Student: The target is Vitellogenin-6 (vit-6) from Caenorhabditis elegans.

Target sequence: ANCVVKSTKINTFDQVAYRNQFTPCYSVLAKDCGSEKSEPRFVVLMKKINEKKEWKNVKVVYGENEIEMYKTEEGLICRVNGEEIEYQPESEIEKKQYNIIWLNKNTLKFDSDDVTVQFDGVNARIHLSALYRNQQCGLCGHYDNEKETEFYDAENQENTIPKFAKSYLYKDSKCN

Starting nanobody: QVQLVESGGGLVQPGGSLRLSCAASGFRFSSYAMNWVRQPPGKGLEWVSGISKSGDSTTYADSVEGRFTIIRDNDKKMVYLQMTSLKTEDTAVYYCAREWYYDFETGTYAMDVEGQGTQVTVSS

Predicted complex (target, then binder):
């Protein structure tokens, strides 16, 4: 299943489209919301990084690794655990259980058995393994083949689209 | 600069066999899934087969399943397509390509065809 995230529009895993505005604070696009874990296997986050441009920052937290992809004046940048990379070291692909490649000069892909994220600096496509049916939450919906429940918030309550979107703002020290 | 060089095509009779080769350079081959696509005369590109980066997973179009086998060798940076029981409908220019990507402008999947292809002609 695929979720397509454009600057102001999201088309969810269950093919429900709605309008959304990103802020300078991260929002959760997709997250492992499995019932027994305190630590999700993945979290995919997105924020706006420029007030005047449609540029975004995507962060993928995967296991103990943090992958950040974002657009700059110099082009699209990838950082792994804070260090800028052009290519993932080949020796780390099997060890880390994910793969980062350039699909073209302006597009990166984070690939794993659980989640795939294609990102061009503005737009993202998230693909989830069928194993995450009924186990995912975020702005990309719930992946449950139920269009009526797509806008249940992070507390699993039915809401208007604005309240649903606000419930997936990711809290950190600089964003309430 | 990405290069994909296809070879091994030719003229063969129906029921015959061919093995196509694709030599890759200019990118980290072992990090990419690879595909064979073909262009029949007067038609657009048609996906034929795909193989995962490790080679552990293969997929085939319905029209070729059971007749074609995709293989890769990451040490040699090669992809192969073993074709058997060839039919006249298999006549096409064959290209290897890296994996599909989603085109946000068109809303469709796209693939970069990088090489010149290799002609396969199946004729009596």
């Amino acid at each position: 299943a695929n979720c397509v995230v454009k600057s102001t529009k999201i088309n969810t895993f269950d093919q429900v489209a709605y309008r959304n505005q990103f802020t300078p604070c991260y929002s959760v696009l997709a997250k492992d919301c499995g019932s027994e874990k305190s630590e999700p296997r993945f979290v995919v986050l997105m924020k706006k990084i420029n007030e005047k441009k449609e540029w975004k920052n995507v962060k993928v937290v995967y296991g103990e690794n943090e992958i950040e992809m974002y657009k700059t004046e110099e082009g699209l940048i990838c950082r792994v655990n804070g260090e800028e990379i052009e290519y993932q070291p080949e020796s780390e692909i099997e060890k880390k259980q994910y793969n980062i490649i350039w699909l073209n000069k302006n597009t990166l892909k984070f690939d794993s058995d659980d989640v795939t994220v294609q990102f061009d600096g503005v737009n993202a496509r998230i693909h989830l393994s069928a194993l995450y049916r009924n186990q995912q939450c975020g702005l990309c919906g719930h992946y449950d083949n139920e269009k009526e429940t797509e806008f249940y918030d992070a507390e699993n309550q039915e809401n208007t689209i604005p309240k649903f979107a606000k419930s997936y703002l990711y809290k950190d020290s600089k964003c309430n | 600069q990405v290069q994909l060089v296809e070879s091994g095509g030719g003229l063969v009779q129906p029921g015959g066999s061919l093995r196509l080769s694709c030599a890759a350079s200019g990118f980290r081959f072992s990090s990419y899934a690879m595909n064979w696509v073909r262009q029949p005369p007067g038609k657009g590109l048609e996906w034929v087969s795909g193989i995962s980066k490790s080679g552990d997973s293969t997929t085939y179009a319905d029209s070729v399943e059971g007749r074609f086998t995709i293989i890769r060798d990451n040490d040699k940076k090669m992809v192969y397509l073993q074709m058997t029981s060839l039919k006249t409908e298999d006549t096409a220019v064959y290209y290897c390509a890296r994996e599909w990507y989603y085109d946000f402008e068109t809303g469709t999947y796209a693939m970069d065809v990088e090489g010149q292809g290799t002609q396969v002609t199946v004729s009596s």

Tutor: All structures and binding effects here are computed predictions, not measurements.

Student: How does the binder with S31->L and E99->W compare with the starting design?

Tutor: It is predicted to bind far more weakly. Originally, the binder's S31 backbone hydrogen-bonds to target N99, while E99 lies against target L103 and forms a salt bridge with K109. The variant has no reliable pose. Losing that charge pair may hurt, but neither mutation is isolated. Both are dropped.

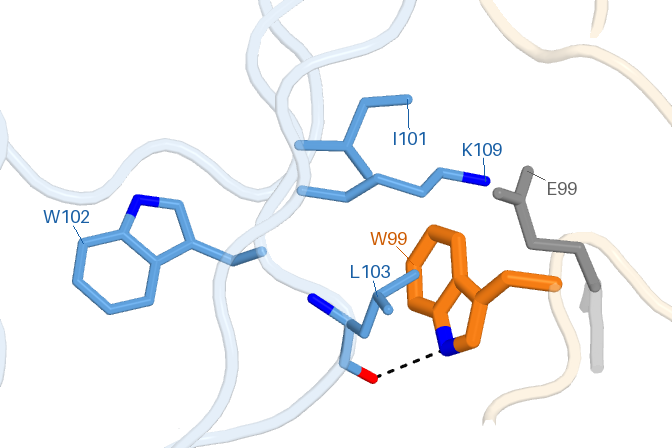
E99->W is shown with the old side chain gray, the new one orange, and target I101, W102, L103 and K109 blue. Only one of the repeated predictions is pictured each time, with dashes for its possible hydrogen bonds; the description keeps to bonds found in a majority of the models.

Student: Could S57->K with W100->R give a tighter hold?

Tutor: Yes, a tighter hold is predicted, making this the running best. Neither position had a steady contact, and now R100 only grazes target L103, so the contacts don't explain the gain.

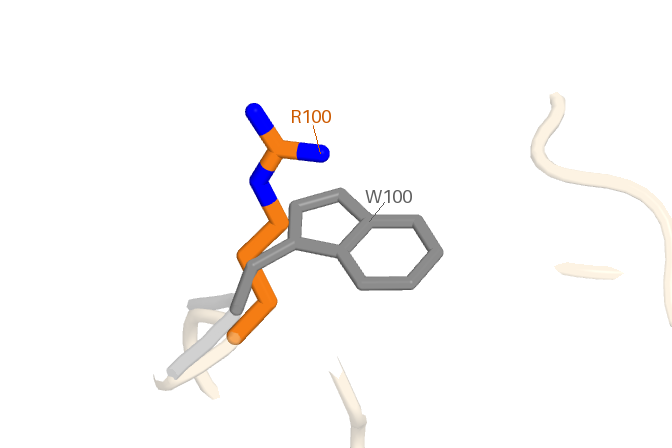
W100->R is shown, with no target residue near enough to draw.

Student: With N35->S, G50->A and K57->S, does it bind more tightly than the running best?

Tutor: No, predicted binding is essentially unchanged, and none is kept. These positions make no stable contact before or after. The pose shifts, exchanging some hydrogen bonds around binder residues 28 to 31 for others.

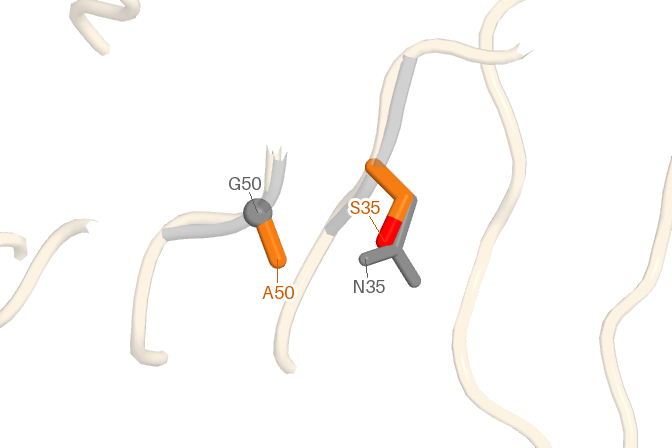
N35->S and G50->A are shown with the old binder overlaid on the new pose.

Student: Do S31->N and K57->S compromise recognition?

Tutor: Yes, predicted recognition suffers severely, and both are discarded. Binder S31 had its backbone bond to target N99; now no dependable pose emerges. K57->S was tolerated in the previous step, so perhaps position 31 lacks room for asparagine.

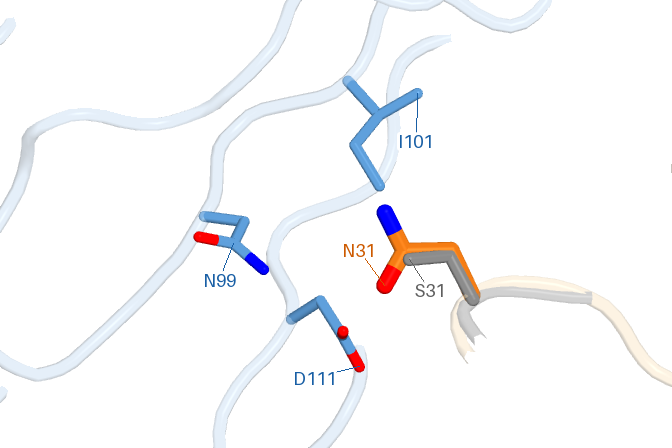
S31->N is overlaid on the new pose beside target N99, I101 and D111.

Student: Describe binding with R28->N, E99->W and F104->A.

Tutor: It is predicted to be far weaker, with no trustworthy pose, so the running best stands. Binder R28 had contacted target Q88, P89 and E90, and E99 had paired with target K109. The F104 ring had nestled against target V4, D120, N123, A124 and R125, a surface alanine could hardly cover. Any of these losses could matter.

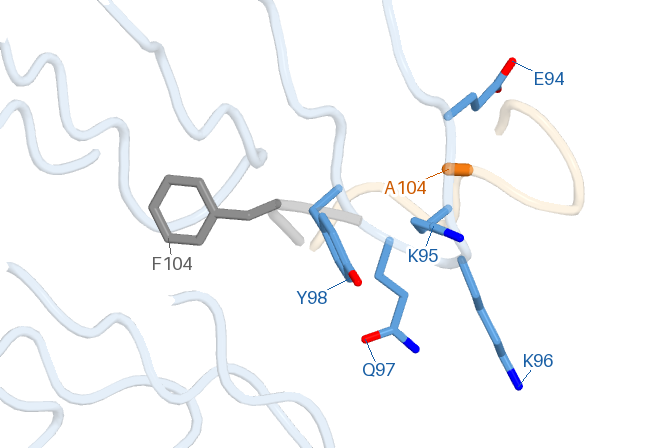
F104->A is overlaid on the new pose beside target E94, K95, K96, Q97 and Y98.

Student: Could R28->T, S30->R and K57->D tighten the hold?

Tutor: Yes, the modelled hold tightens, and all three carry forward. In a shifted pose, binder T28 hydrogen-bonds to the target backbone at S91 and I93, replacing arginine's bond to Q88. Position 30 trades target E90 for the backbone of I93 and E94, and rests against K95. Binder S31 now bonds to target K109 and D111, while position 57 stays unengaged. The gain may come from this whole rearrangement.

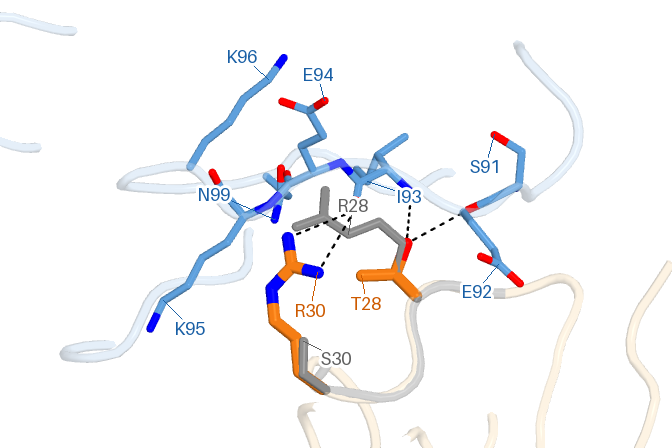
R28->T and S30->R are overlaid on the new pose beside target S91 through K96 and N99.

Student: Does the variant with D57->S and R100->Y bind more tightly?

Tutor: No, computed binding is about the same, so neither is retained. Binder R100's hydrogen bond to the target L103 backbone gives way to a glancing tyrosine contact, suggesting that bond is dispensable. Position 57 still has no steady partner.

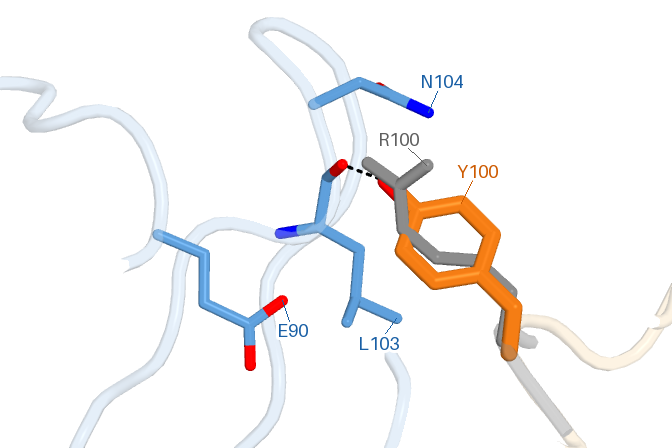
R100->Y is shown with target E90, L103 and N104.

Student: Do D57->K and R100->K impair recognition?

Tutor: No, predicted recognition is unaffected, and the running best stays. Binder K100 loses the same bond and only brushes target E90 and L103. Elsewhere, binder R30 loses two hydrogen bonds while Y109 gains one to target R125, perhaps compensating.

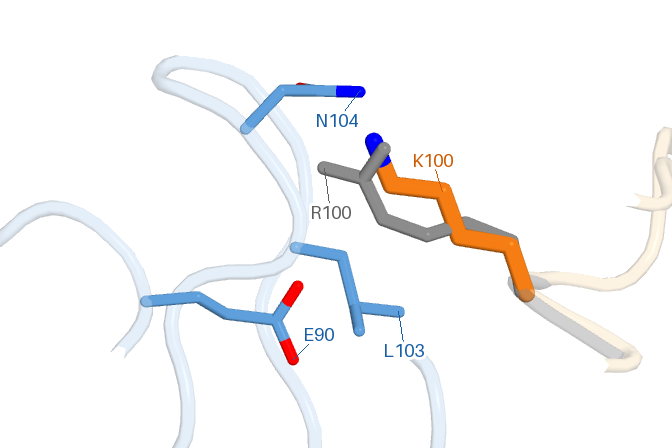
R100->K is shown with target E90, L103 and N104.

Student: How does binding compare after F27->S and Y102->T?

Tutor: It is predicted to be much weaker, without a credible pose, and both are rejected. Binder F27 had only skimmed target E90 to E92, whereas Y102 lay against target V4 and R125 and bonded through its backbone to Q118. Losing the tyrosine ring is a plausible cause, though F27 could also support its own loop.

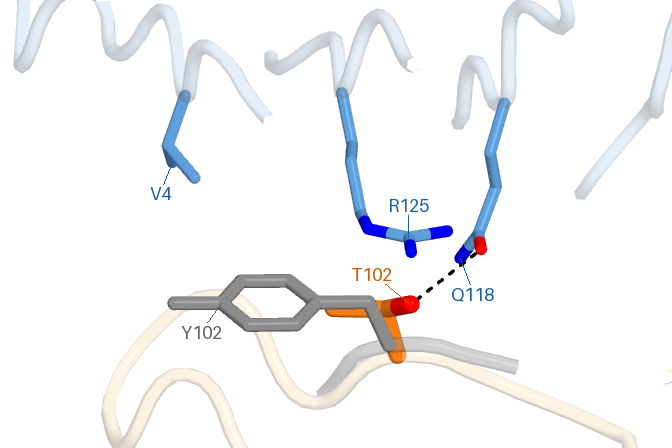
Y102->T is shown with target V4, Q118 and R125.

Student: Could K53->Y and R98->Y strengthen the hold?

Tutor: No, a looser hold is expected, so neither stays. Binder K53 had a salt bridge with target D111 and hydrogen bonds to S112 and T116; binder R98 paired with target E90. The tyrosines lose these, and the pose shifts. These acidic partners seem to favor positive side chains.

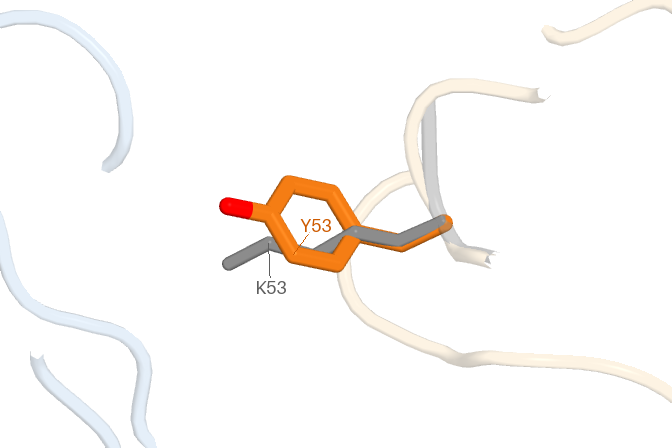
K53->Y is overlaid on the new pose, with no target residue near enough to draw.

Student: With D57->S and Y109->W, is binding tighter than for the running best?

Tutor: Yes, it is predicted to be tighter, and both are adopted. Binder W109 gives up tyrosine's hydrogen bond to target N2 but still lies against R125, where a broader ring may suit arginine's flat, charged group. Binder F104 also regains contact with target Q118. Position 57 makes no steady contact, though its contribution isn't separated.

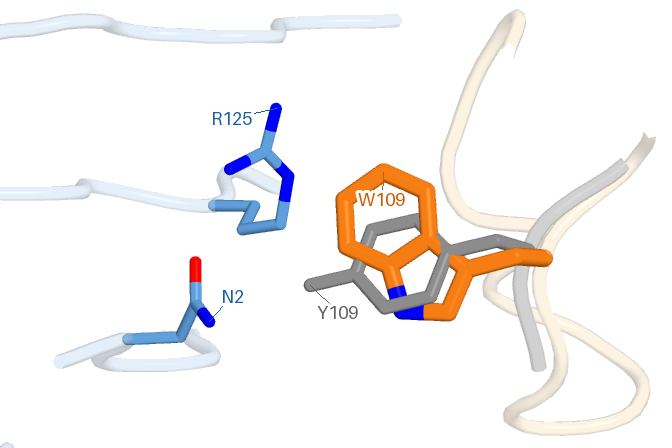
Y109->W is shown with target N2 and R125.

Student: Do R98->S and W109->E compromise recognition?

Tutor: Yes, modelled recognition worsens, and both are set aside. Binder position 98 loses its salt bridge to target E90, and position 109 swaps ring packing for a salt bridge with target R125. Binder R100 picks up target E90, but the new charge pairs apparently cannot replace what is lost.

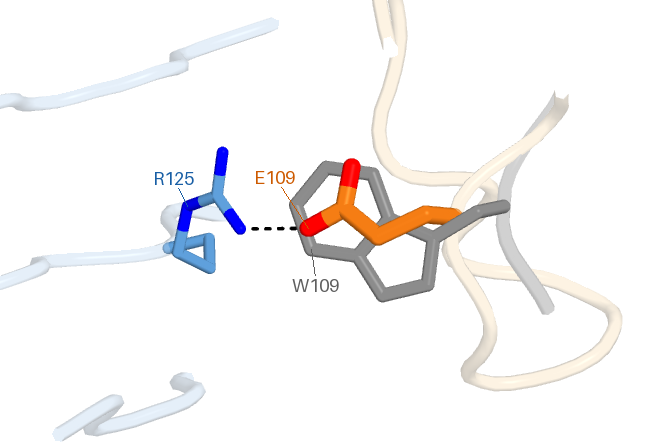
W109->E is shown with target R125.

Student: Describe how R100->K alone compares with the running best.

Tutor: It is predicted to bind about equally well and isn't kept. The bond to the target L103 backbone again becomes a light touch, at no evident cost.

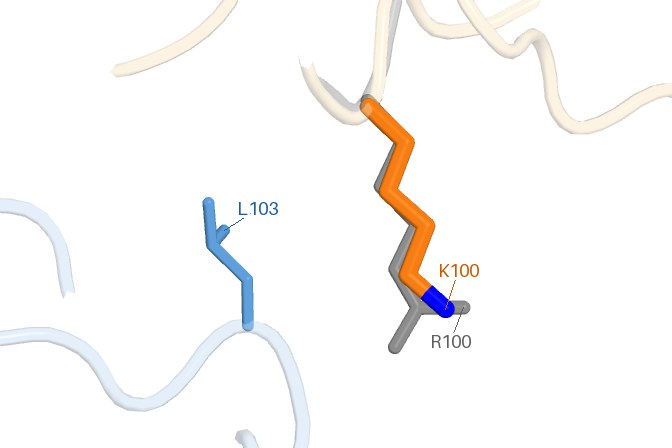
R100->K is shown with target L103.

Student: Could T28->I with R100->K give a tighter hold?

Tutor: Yes, the predicted hold is tighter, and both are kept. Binder I28 trades hydrogen bonds to target S91 and I93 for packing against E92, I93, E94, N99 and I101, while binder R30 gains a salt bridge with target E94. K100 again just grazes target L103. Since R100->K alone was neutral, isoleucine likely supplies the gain by covering nonpolar surface.

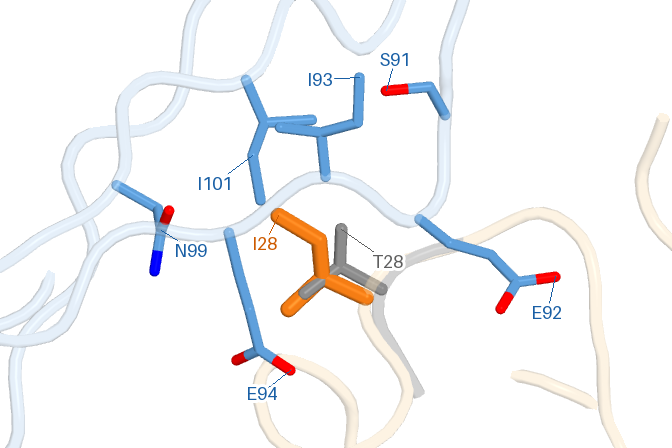
T28->I is shown with target S91, E92, I93, E94, N99 and I101.

Student: Which design is best overall?

Tutor: This last one, predicted to bind far better than the start. Its net mutations are R28->I, S30->R, W100->K and Y109->W.

Final sequence: QVQLVESGGGLVQPGGSLRLSCAASGFIFRSYAMNWVRQPPGKGLEWVSGISKSGDSTTYADSVEGRFTIIRDNDKKMVYLQMTSLKTEDTAVYYCAREKYYDFETGTWAMDVEGQGTQVTVSS

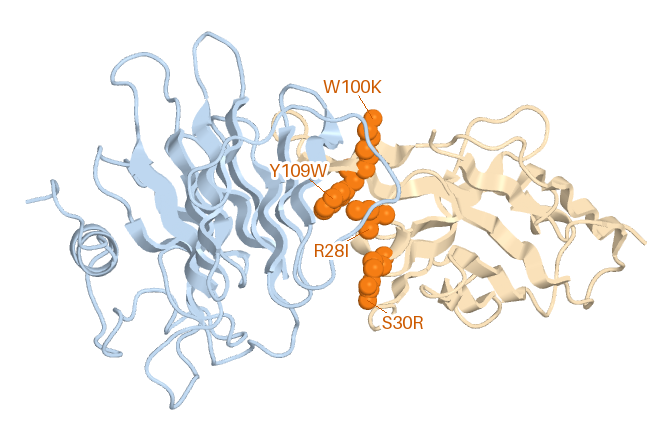
The final complex shows the target pale blue, the binder pale orange, and side chains differing from the start as orange spheres.

Student: What does this target want from a binder?

Tutor: The predictions favor positive binder residues facing target acids: R30 with E94, K53 with D111, K77 with E92 and R98 with E90. They also favor aromatic rings at binder positions 102, 104 and 109 around target R125, a branched hydrophobic residue at 28 against target I93 and I101, and probably a small serine at 31. Binder positions 57 and 100 tolerate variety. Although the evidence comes from combined mutations, the predictions argue against enlarging binder S31, putting tryptophan at 99, removing the charges at 53 and 98, or stripping away those rings.